The target is an SbsA Ig-like domain-containing protein from a Gammaproteobacteria bacterium, and the binder is a 71-residue minibinder with three helices.

Target sequence, possibly one domain of the protein: MRCHSGAGAPQGLQLDAAHSYALLVGVPSNEEPSLLRVKPGFPDSSYIVLKLEGSSGIVGAQMPFGGPPLPQSTIDVIRQWISDGAASGPMAGAAAARFAVTATFPEGEALVAPPLARIVVAFSHELDASLINDTTVHLERLGSGAPEPAGALSLRLAEGNPRALLIIPRGTLAAGSYRLTLRGSGGGALADVNARALGSDYVSEFIVDITP

Starting binder sequence: SMADVIEEARRRLREMKRRGAPPVEVMAVLMDFIEAASRLGDPDYAGETREVMQDLIALLEERREERRRRQ

In silico complex, binder last:
Amino acid sequence: MRCHSGAGAPQGLQLDAAHSYALLVGVPSNEEPSLLRVKPGFPDSSYIVLKLEGSSGIVGAQMPFGGPPLPQSTIDVIRQWISDGAASGPMAGAAAARFAVTATFPEGEALVAPPLARIVVAFSHELDASLINDTTVHLERLGSGAPEPAGALSLRLAEGNPRALLIIPRGTLAAGSYRLTLRGSGGGALADVNARALGSDYVSEFIVDITP
Amino acid sequence: SMADVIEEARRRLREMKRRGAPPVEVMAVLMDFIEAASRLGDPDYAGETREVMQDLIALLEERREERRRRQ
Repeated sequence: MRCHSGAGAPQGLQLDAAHSYALLVGVPSNEEPSLLRVKPGFPDSSYIVLKLEGSSGIVGAQMPFGGPPLPQSTIDVIRQWISDGAASGPMAGAAAARFAVTATFPEGEALVAPPLARIVVAFSHELDASLINDTTVHLERLGSGAPEPAGALSLRLAEGNPRALLIIPRGTLAAGSYRLTLRGSGGGALADVNARALGSDYVSEFIVDITP
Repeated sequence: SMADVIEEARRRLREMKRRGAPPVEVMAVLMDFIEAASRLGDPDYAGETREVMQDLIALLEERREERRRRQ
């Protein structure tokens, strides 16, 4: 994971927090995609807690491996953070006048190891979910010919996080180059809940590589 | 390698302490570390893995206490 800290700019500071929130809260876990990494308000249903406590349903060993679990008082710090709503921090969008993409995973030009279970797009403001569809969000595989659709996608906002769009391939993404396009202008283009449009298409390209 | 995963986590921990990173960032680093360490499962690093996790959770607790005082 790459993490940027903004150098003195309000939007830069918001990017660090928004980036972290978008990759964590309401996001399916990599090891067991049927469970969220963190489900706000529900520590017993959050994969991080199951993994720390060694609960049934985890993939692999409890963490930390090779020894006893952490003391329950230590794990309870995390449980309490989740119970409190996963630090539902201030919505930072008021500082930015424009509705914009603030971060993605994978980042533009990133090289990621398969399997890529999900793509996450963070926005400056709450995305209007009624505008999310296969016309406004599409993923293409690049090759020697014309780009081809990468396959069917499930599209939704992260649970408890309306600033994060989850783009979930329904099949396995093969090794190769990919282009994510978010439609930003014209009728039906992506906009926030106050009808501020993205303004122009957002395009991000990344590579899925069999040897990371 | 597990050595690289440990070193990266420690570097991120030092940076977050210096910057005063928010709790959600500490949690994201912890989750990434847990997943990477779980995938590698290297028993030679069981002690260091435990130490990194404890340090990250201690920082999380510290940042939560600071936010409470400001509220």

Every structure and binding effect described here is a model's prediction, and none is an experimental finding.

The binder rests mainly on its second and third helices. From the second, Met27, Leu30, Met31 and Ile34 cover a greasy patch formed by the target's Leu24, Ile48, Met63, Ile78 and Trp81, while Glu35 and Ser38 make polar contacts alongside. The third runs from the target's loop around Pro64 to the target helix bearing Val77 and Trp81. This design is our first lead, and each variant is built on, and compared with, the current lead.

Is a variant with valine 24 to methionine, alanine 28 to leucine and arginine 68 to histidine predicted to bind worse than the current lead?

Result: Yes, it is worse, and we set it aside. On the second helix, Met24 keeps valine's contacts with the target's Ser20, Tyr21 and Trp81 and adds Val25, while Leu28 reaches beyond Ser20 to Leu23. Position 68 has no lasting contact either way. Elsewhere, the binder's Leu60 loses the target's Val77. Larger side chains may disturb the fit, but we cannot single out a mutation.

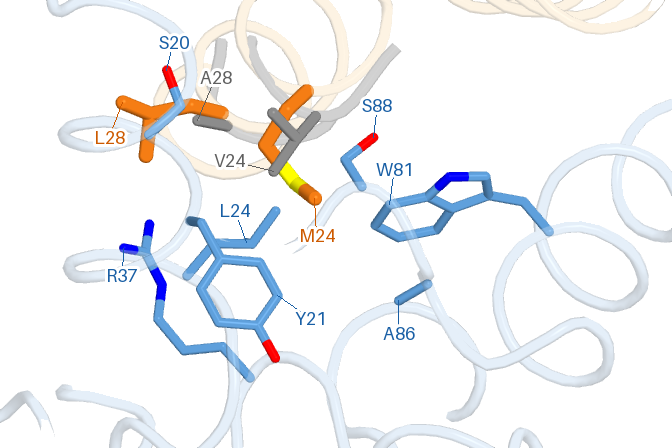
Valine 24 to methionine and alanine 28 to leucine near the target's Ser20, Tyr21 and Trp81, with old side chains gray, new ones orange and target residues blue. In every panel, a dashed line is a polar contact in that particular model; some don't hold up in repeat predictions, and the text doesn't count them.

If we swap in glutamine 54 to lysine and isoleucine 57 to proline, does the modelled binder hold on any differently?

Result: Yes, it loses hold, so the lead stays. Lys54 gives up glutamine's contact with the target's Leu70. Ile57 lay against the target's Thr74, Val77 and Ile78, but proline reaches only Thr74, and the binder shifts position. Proline lacks the backbone hydrogen a helix needs, so it plausibly distorts the third helix, though lysine may share the blame.

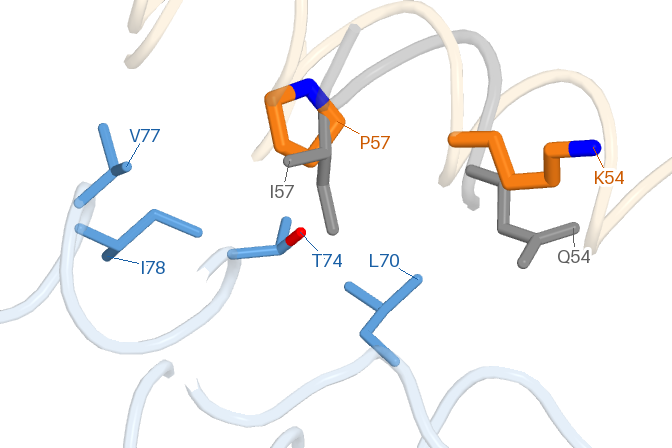
Glutamine 54 to lysine and isoleucine 57 to proline beside the target's Leu70, Thr74, Val77 and Ile78.

Would leucine 60 to glutamate be a predicted step backward?

Result: Yes, binding worsens, and leucine stays. On the third helix, Leu60 presses against the target's Val77, whereas glutamate only grazes Val77 and Trp81. A charged group probably suits this oily surface poorly.

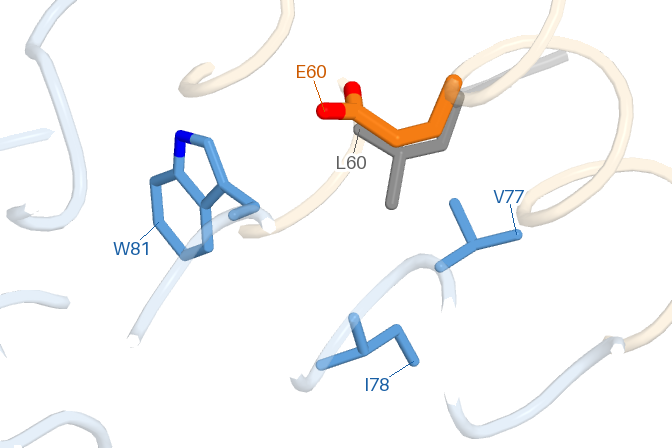
Leucine 60 to glutamate near the target's Val77, Ile78 and Trp81.

Is a variant with arginine 50 to valine and glutamine 54 to leucine expected to bind worse?

Result: Yes, far worse, and it is dropped. From the third helix, Arg50 lies along the target's Pro64 and Leu70 and hydrogen-bonds to the backbone of Pro68 and Pro69. Valine keeps only Pro64, while Leu54 touches Leu70 as glutamine did. The lost hydrogen bonds are the likeliest cause, although the mutations come as a pair.

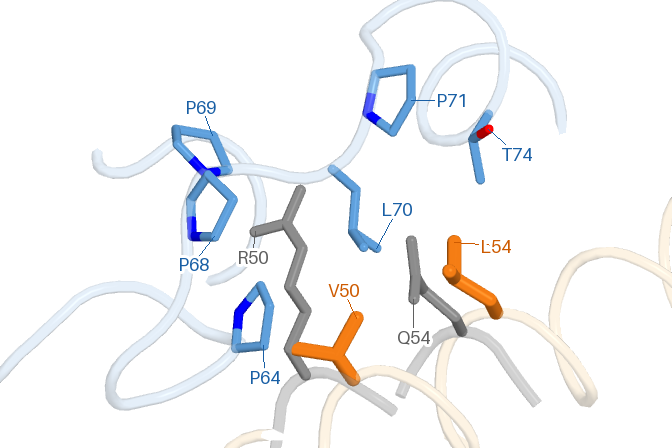
Arginine 50 to valine and glutamine 54 to leucine with the target's Pro64, Pro68, Pro69 and Leu70.

With arginine 12 to glutamate, arginine 50 to methionine and arginine 68 to glutamate, does the predicted hold change?

Result: Yes, it weakens greatly, so the lead stands. Glu12, on the first helix, newly touches the target's Leu15 and Asp16, and position 68 stays out of steady contact. Met50 covers the target's Pro64, Pro68 and Leu70 but cannot donate hydrogen bonds. Both variants lacking Arg50 fare much worse, which suggests that packing cannot replace those bonds, though neither changes it alone.

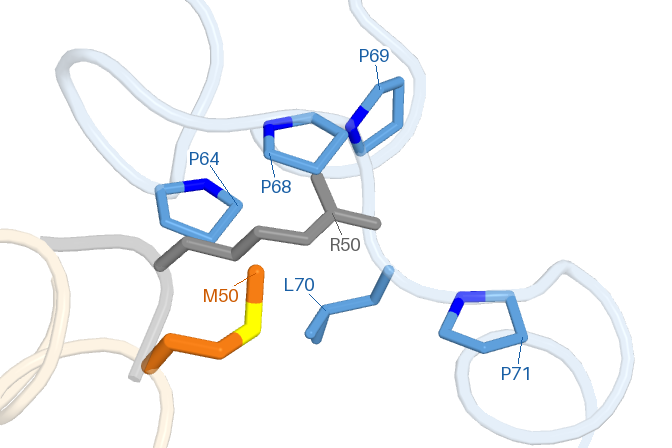
Arginine 50 to methionine against the target's Pro64, Pro68, Pro69 and Leu70.

Would valine 24 to leucine with alanine 46 to leucine set predicted binding back?

Result: Yes, binding worsens, and neither is kept. Leu24 leaves the target's Ser20 and Tyr21, touching Trp81 and Ser88 instead. On the third helix, Leu46 keeps alanine's contact with the target's Gly66 but trades Phe65 for Pro64 and Gly67. Both enlargements at position 24 occur in weaker variants, hinting at limited room, but other mutations accompany each.

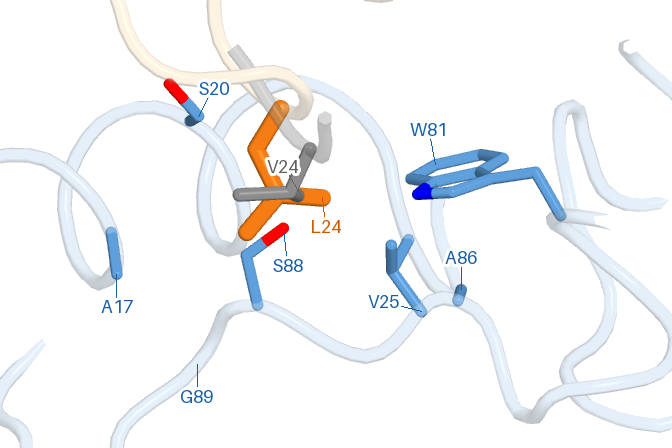
Valine 24 to leucine among the target's Ser20, Trp81 and Ser88.

Is a variant with alanine 28 to leucine, serine 38 to aspartate and glycine 41 to arginine computed to bind worse?

Result: No, it is better, and becomes the current lead. Leu28 extends alanine's contact with the target's Ser20 to Leu23 and Leu24. Asp38 exchanges serine's hydrogen bonds to the target's Glu31 and Lys51 for a salt bridge with Lys51 and a hydrogen bond to the Ala61 backbone. Arg41, in the loop after the second helix, reaches the target's Gly60 and Ala61, where glycine only brushed Phe65. Any of these could help. Leu28 also appeared in a weaker variant, so it guarantees nothing alone.

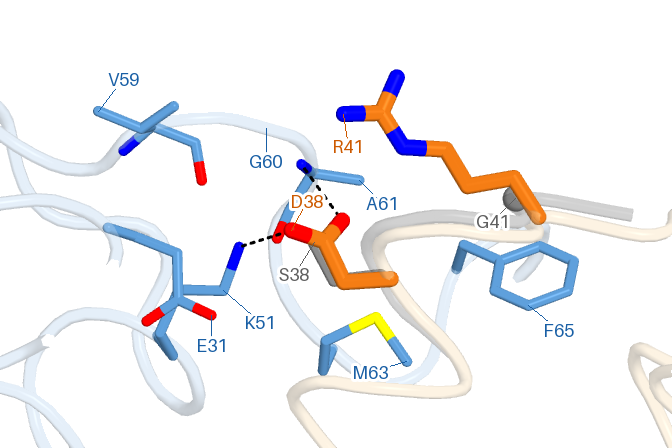
Serine 38 to aspartate and glycine 41 to arginine near the target's Glu31, Lys51, Gly60 and Ala61.

If we swap in aspartate 38 to serine and threonine 49 to glutamine, does the predicted hold differ?

Result: Yes, it holds on better, and both mutations carry forward. Ser38 gives up the salt bridge and regains its hydrogen bonds to the target's Glu31 and Lys51, and the binder's Glu35 no longer crowds the like-charged Glu31. On the third helix, Gln49 touches the target's Phe65 as threonine did and also hydrogen-bonds to its backbone. Less repulsion and the added bond are both plausible explanations.

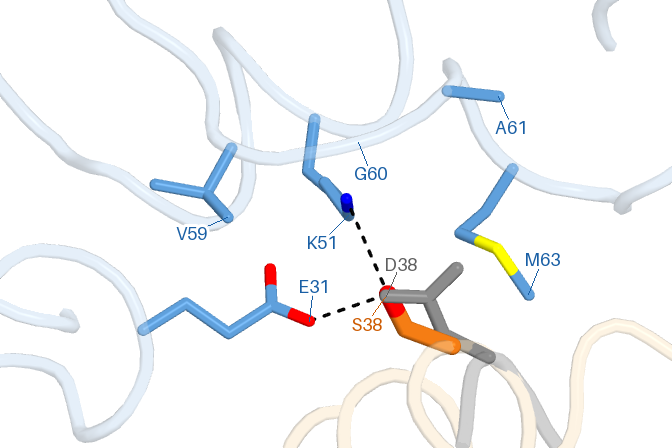
Aspartate 38 to serine beside the target's Glu31, Lys51 and Ala61.

Would leucine 28 to tyrosine with glutamine 54 to glutamate be a step backward in the prediction?

Result: No, more like standing still, so the lead remains. Tyr28 covers the same target residues as leucine, Ser20, Leu23 and Leu24, so the ring seems to fit without adding much. Position 54 now only skims the target's Leu70 and Pro71, with either side chain.

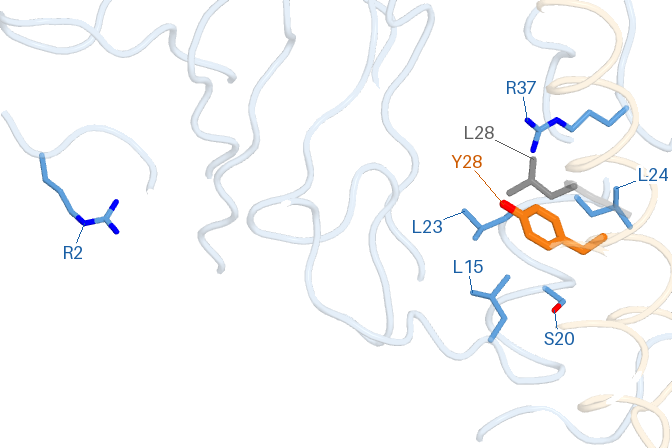
Leucine 28 to tyrosine over the target's Ser20, Leu23 and Leu24.

Is a variant with arginine 41 to glycine, glutamine 49 to threonine and glutamate 61 to arginine predicted to bind worse?

Result: No, it is equivalent, and we keep the lead. Arg41 now rests on the target's Phe65, which glycine hardly reaches, and Thr49 still touches Phe65 but loses the backbone hydrogen bond. Position 61, on the third helix, meets the target's Val77 either way. Neither Arg41 nor Gln49 looks indispensable, unless the changes offset one another.

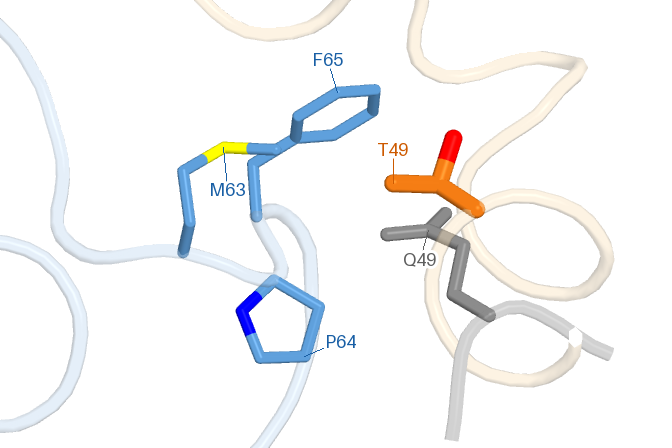
Glutamine 49 to threonine next to the target's Met63, Pro64 and Phe65.

Does arginine 41 to tyrosine alter the modelled hold?

Result: Yes, the binder loses hold, so arginine stays. Tyrosine keeps the contact with the target's Phe65 and adds Ala61, while the binder's nearby Pro43 and Ala46 lose the target's Phe65 and Gly66, respectively. Other contacts form too, so the changes do not clearly explain the decline.

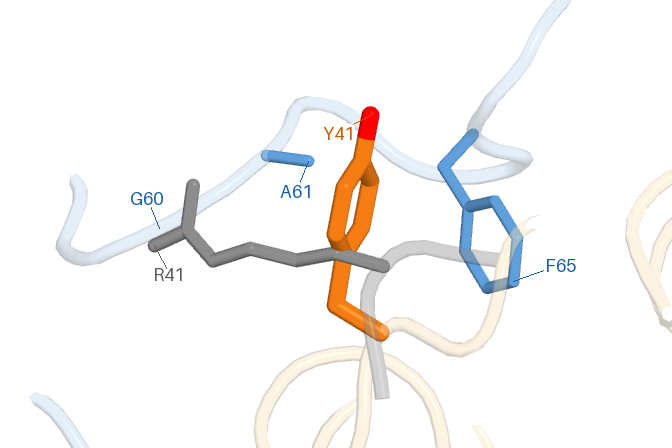
Arginine 41 to tyrosine near the target's Gly60, Ala61 and Phe65.

Would methionine 31 to isoleucine be a predicted step backward?

Result: Yes, binding worsens sharply, and methionine stays. Both side chains touch the target's Leu24, Arg37 and Ile48 from the middle of the second helix, so contact partners do not explain the loss. Shape may: methionine is slender and flexible, whereas isoleucine branches next to the backbone.

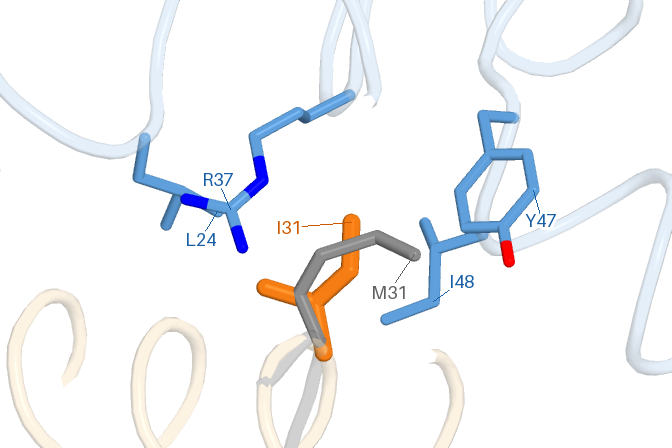
Methionine 31 to isoleucine among the target's Leu24, Arg37, Tyr47 and Ile48.

Is the arginine 64 to methionine variant expected to bind worse?

Result: No, it is better, and takes over as the current lead. Late in the third helix, methionine keeps arginine's contacts with the target's Gln80 and Trp81 but forfeits the salt bridge to Asp84. The binder's Pro23 also settles against Trp81. A nonpolar side chain beside tryptophan appears to be worth more here than that charge pair.

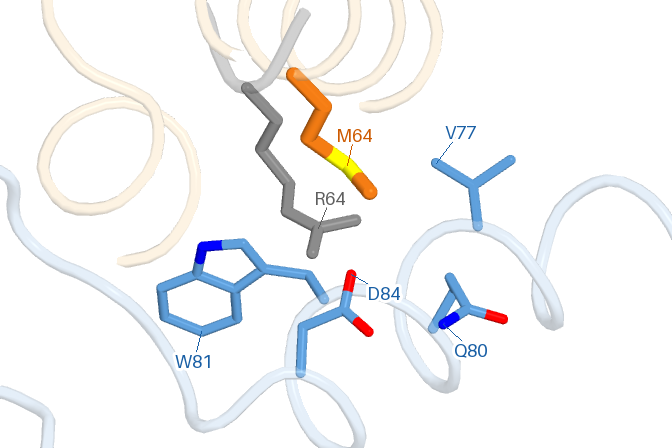
Arginine 64 to methionine beside the target's Gln80, Trp81 and Asp84.

If we swap in glutamine 54 to glutamate and glutamate 61 to arginine, does the computed hold change?

Result: Not really; it is much as before, and neither is adopted. Position 54 still skims the target's Leu70 and Pro71, and Arg61 touches Val77 as glutamate did. That contact probably uses the side chain's carbon stem, leaving the charge unimportant.

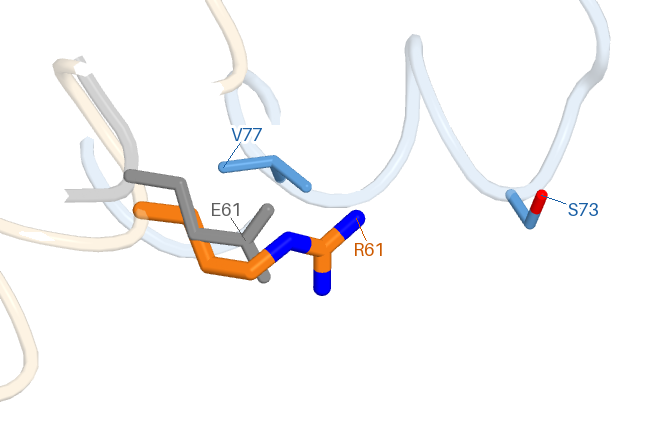
Glutamate 61 to arginine near the target's Ser73 and Val77.

Would glutamine 54 to glutamate alone set predicted binding back?

Result: No, it amounts to standing still, and the lead is unchanged. Both side chains make only glancing contact with the target's Leu70 and Pro71. Since this mutation is neutral alone, Arg61 was probably neutral in the previous pair too.

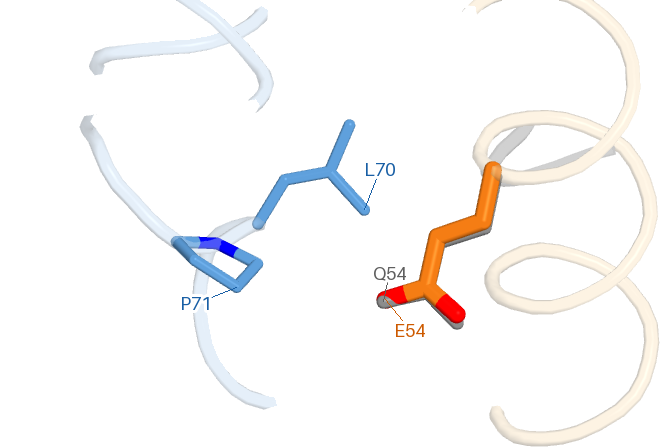
Glutamine 54 to glutamate beside the target's Leu70 and Pro71.

The best design overall carries alanine 28 to leucine, glycine 41 to arginine, threonine 49 to glutamine and arginine 64 to methionine. It is predicted to bind far better than the start, with a confidently modelled interface.

Its sequence: SMADVIEEARRRLREMKRRGAPPVEVMLVLMDFIEAASRLRDPDYAGEQREVMQDLIALLEERMEERRRRQ

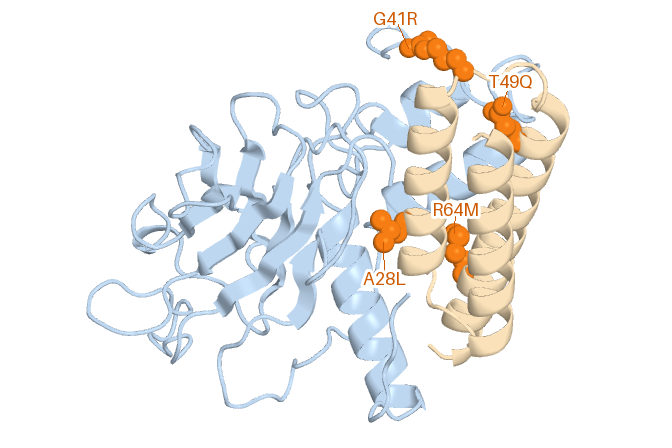
The whole final complex, with the target pale blue, the binder pale orange and side chains that differ from the start as orange spheres.

So what does this target want? The predictions favor a nonpolar binder face over its Leu24, Ile48, Val77, Ile78 and Trp81, with the clearest support for binder Met31, Leu60 and Met64, joined by Met27, Leu30, Ile34 and Ile57. Evidence from combined mutations also favors Arg50 bonding to the target's loop backbone, a compact Val24, leucine or tyrosine at 28, and a neutral Ser38 near the target's Glu31 and Lys51. Binder position 54 tolerates glutamine or glutamate, and 61 either charge. The predictions argue against isoleucine at 31, glutamate at 60 and tyrosine at 41 and, less directly, against proline at 57 or a nonpolar replacement for Arg50.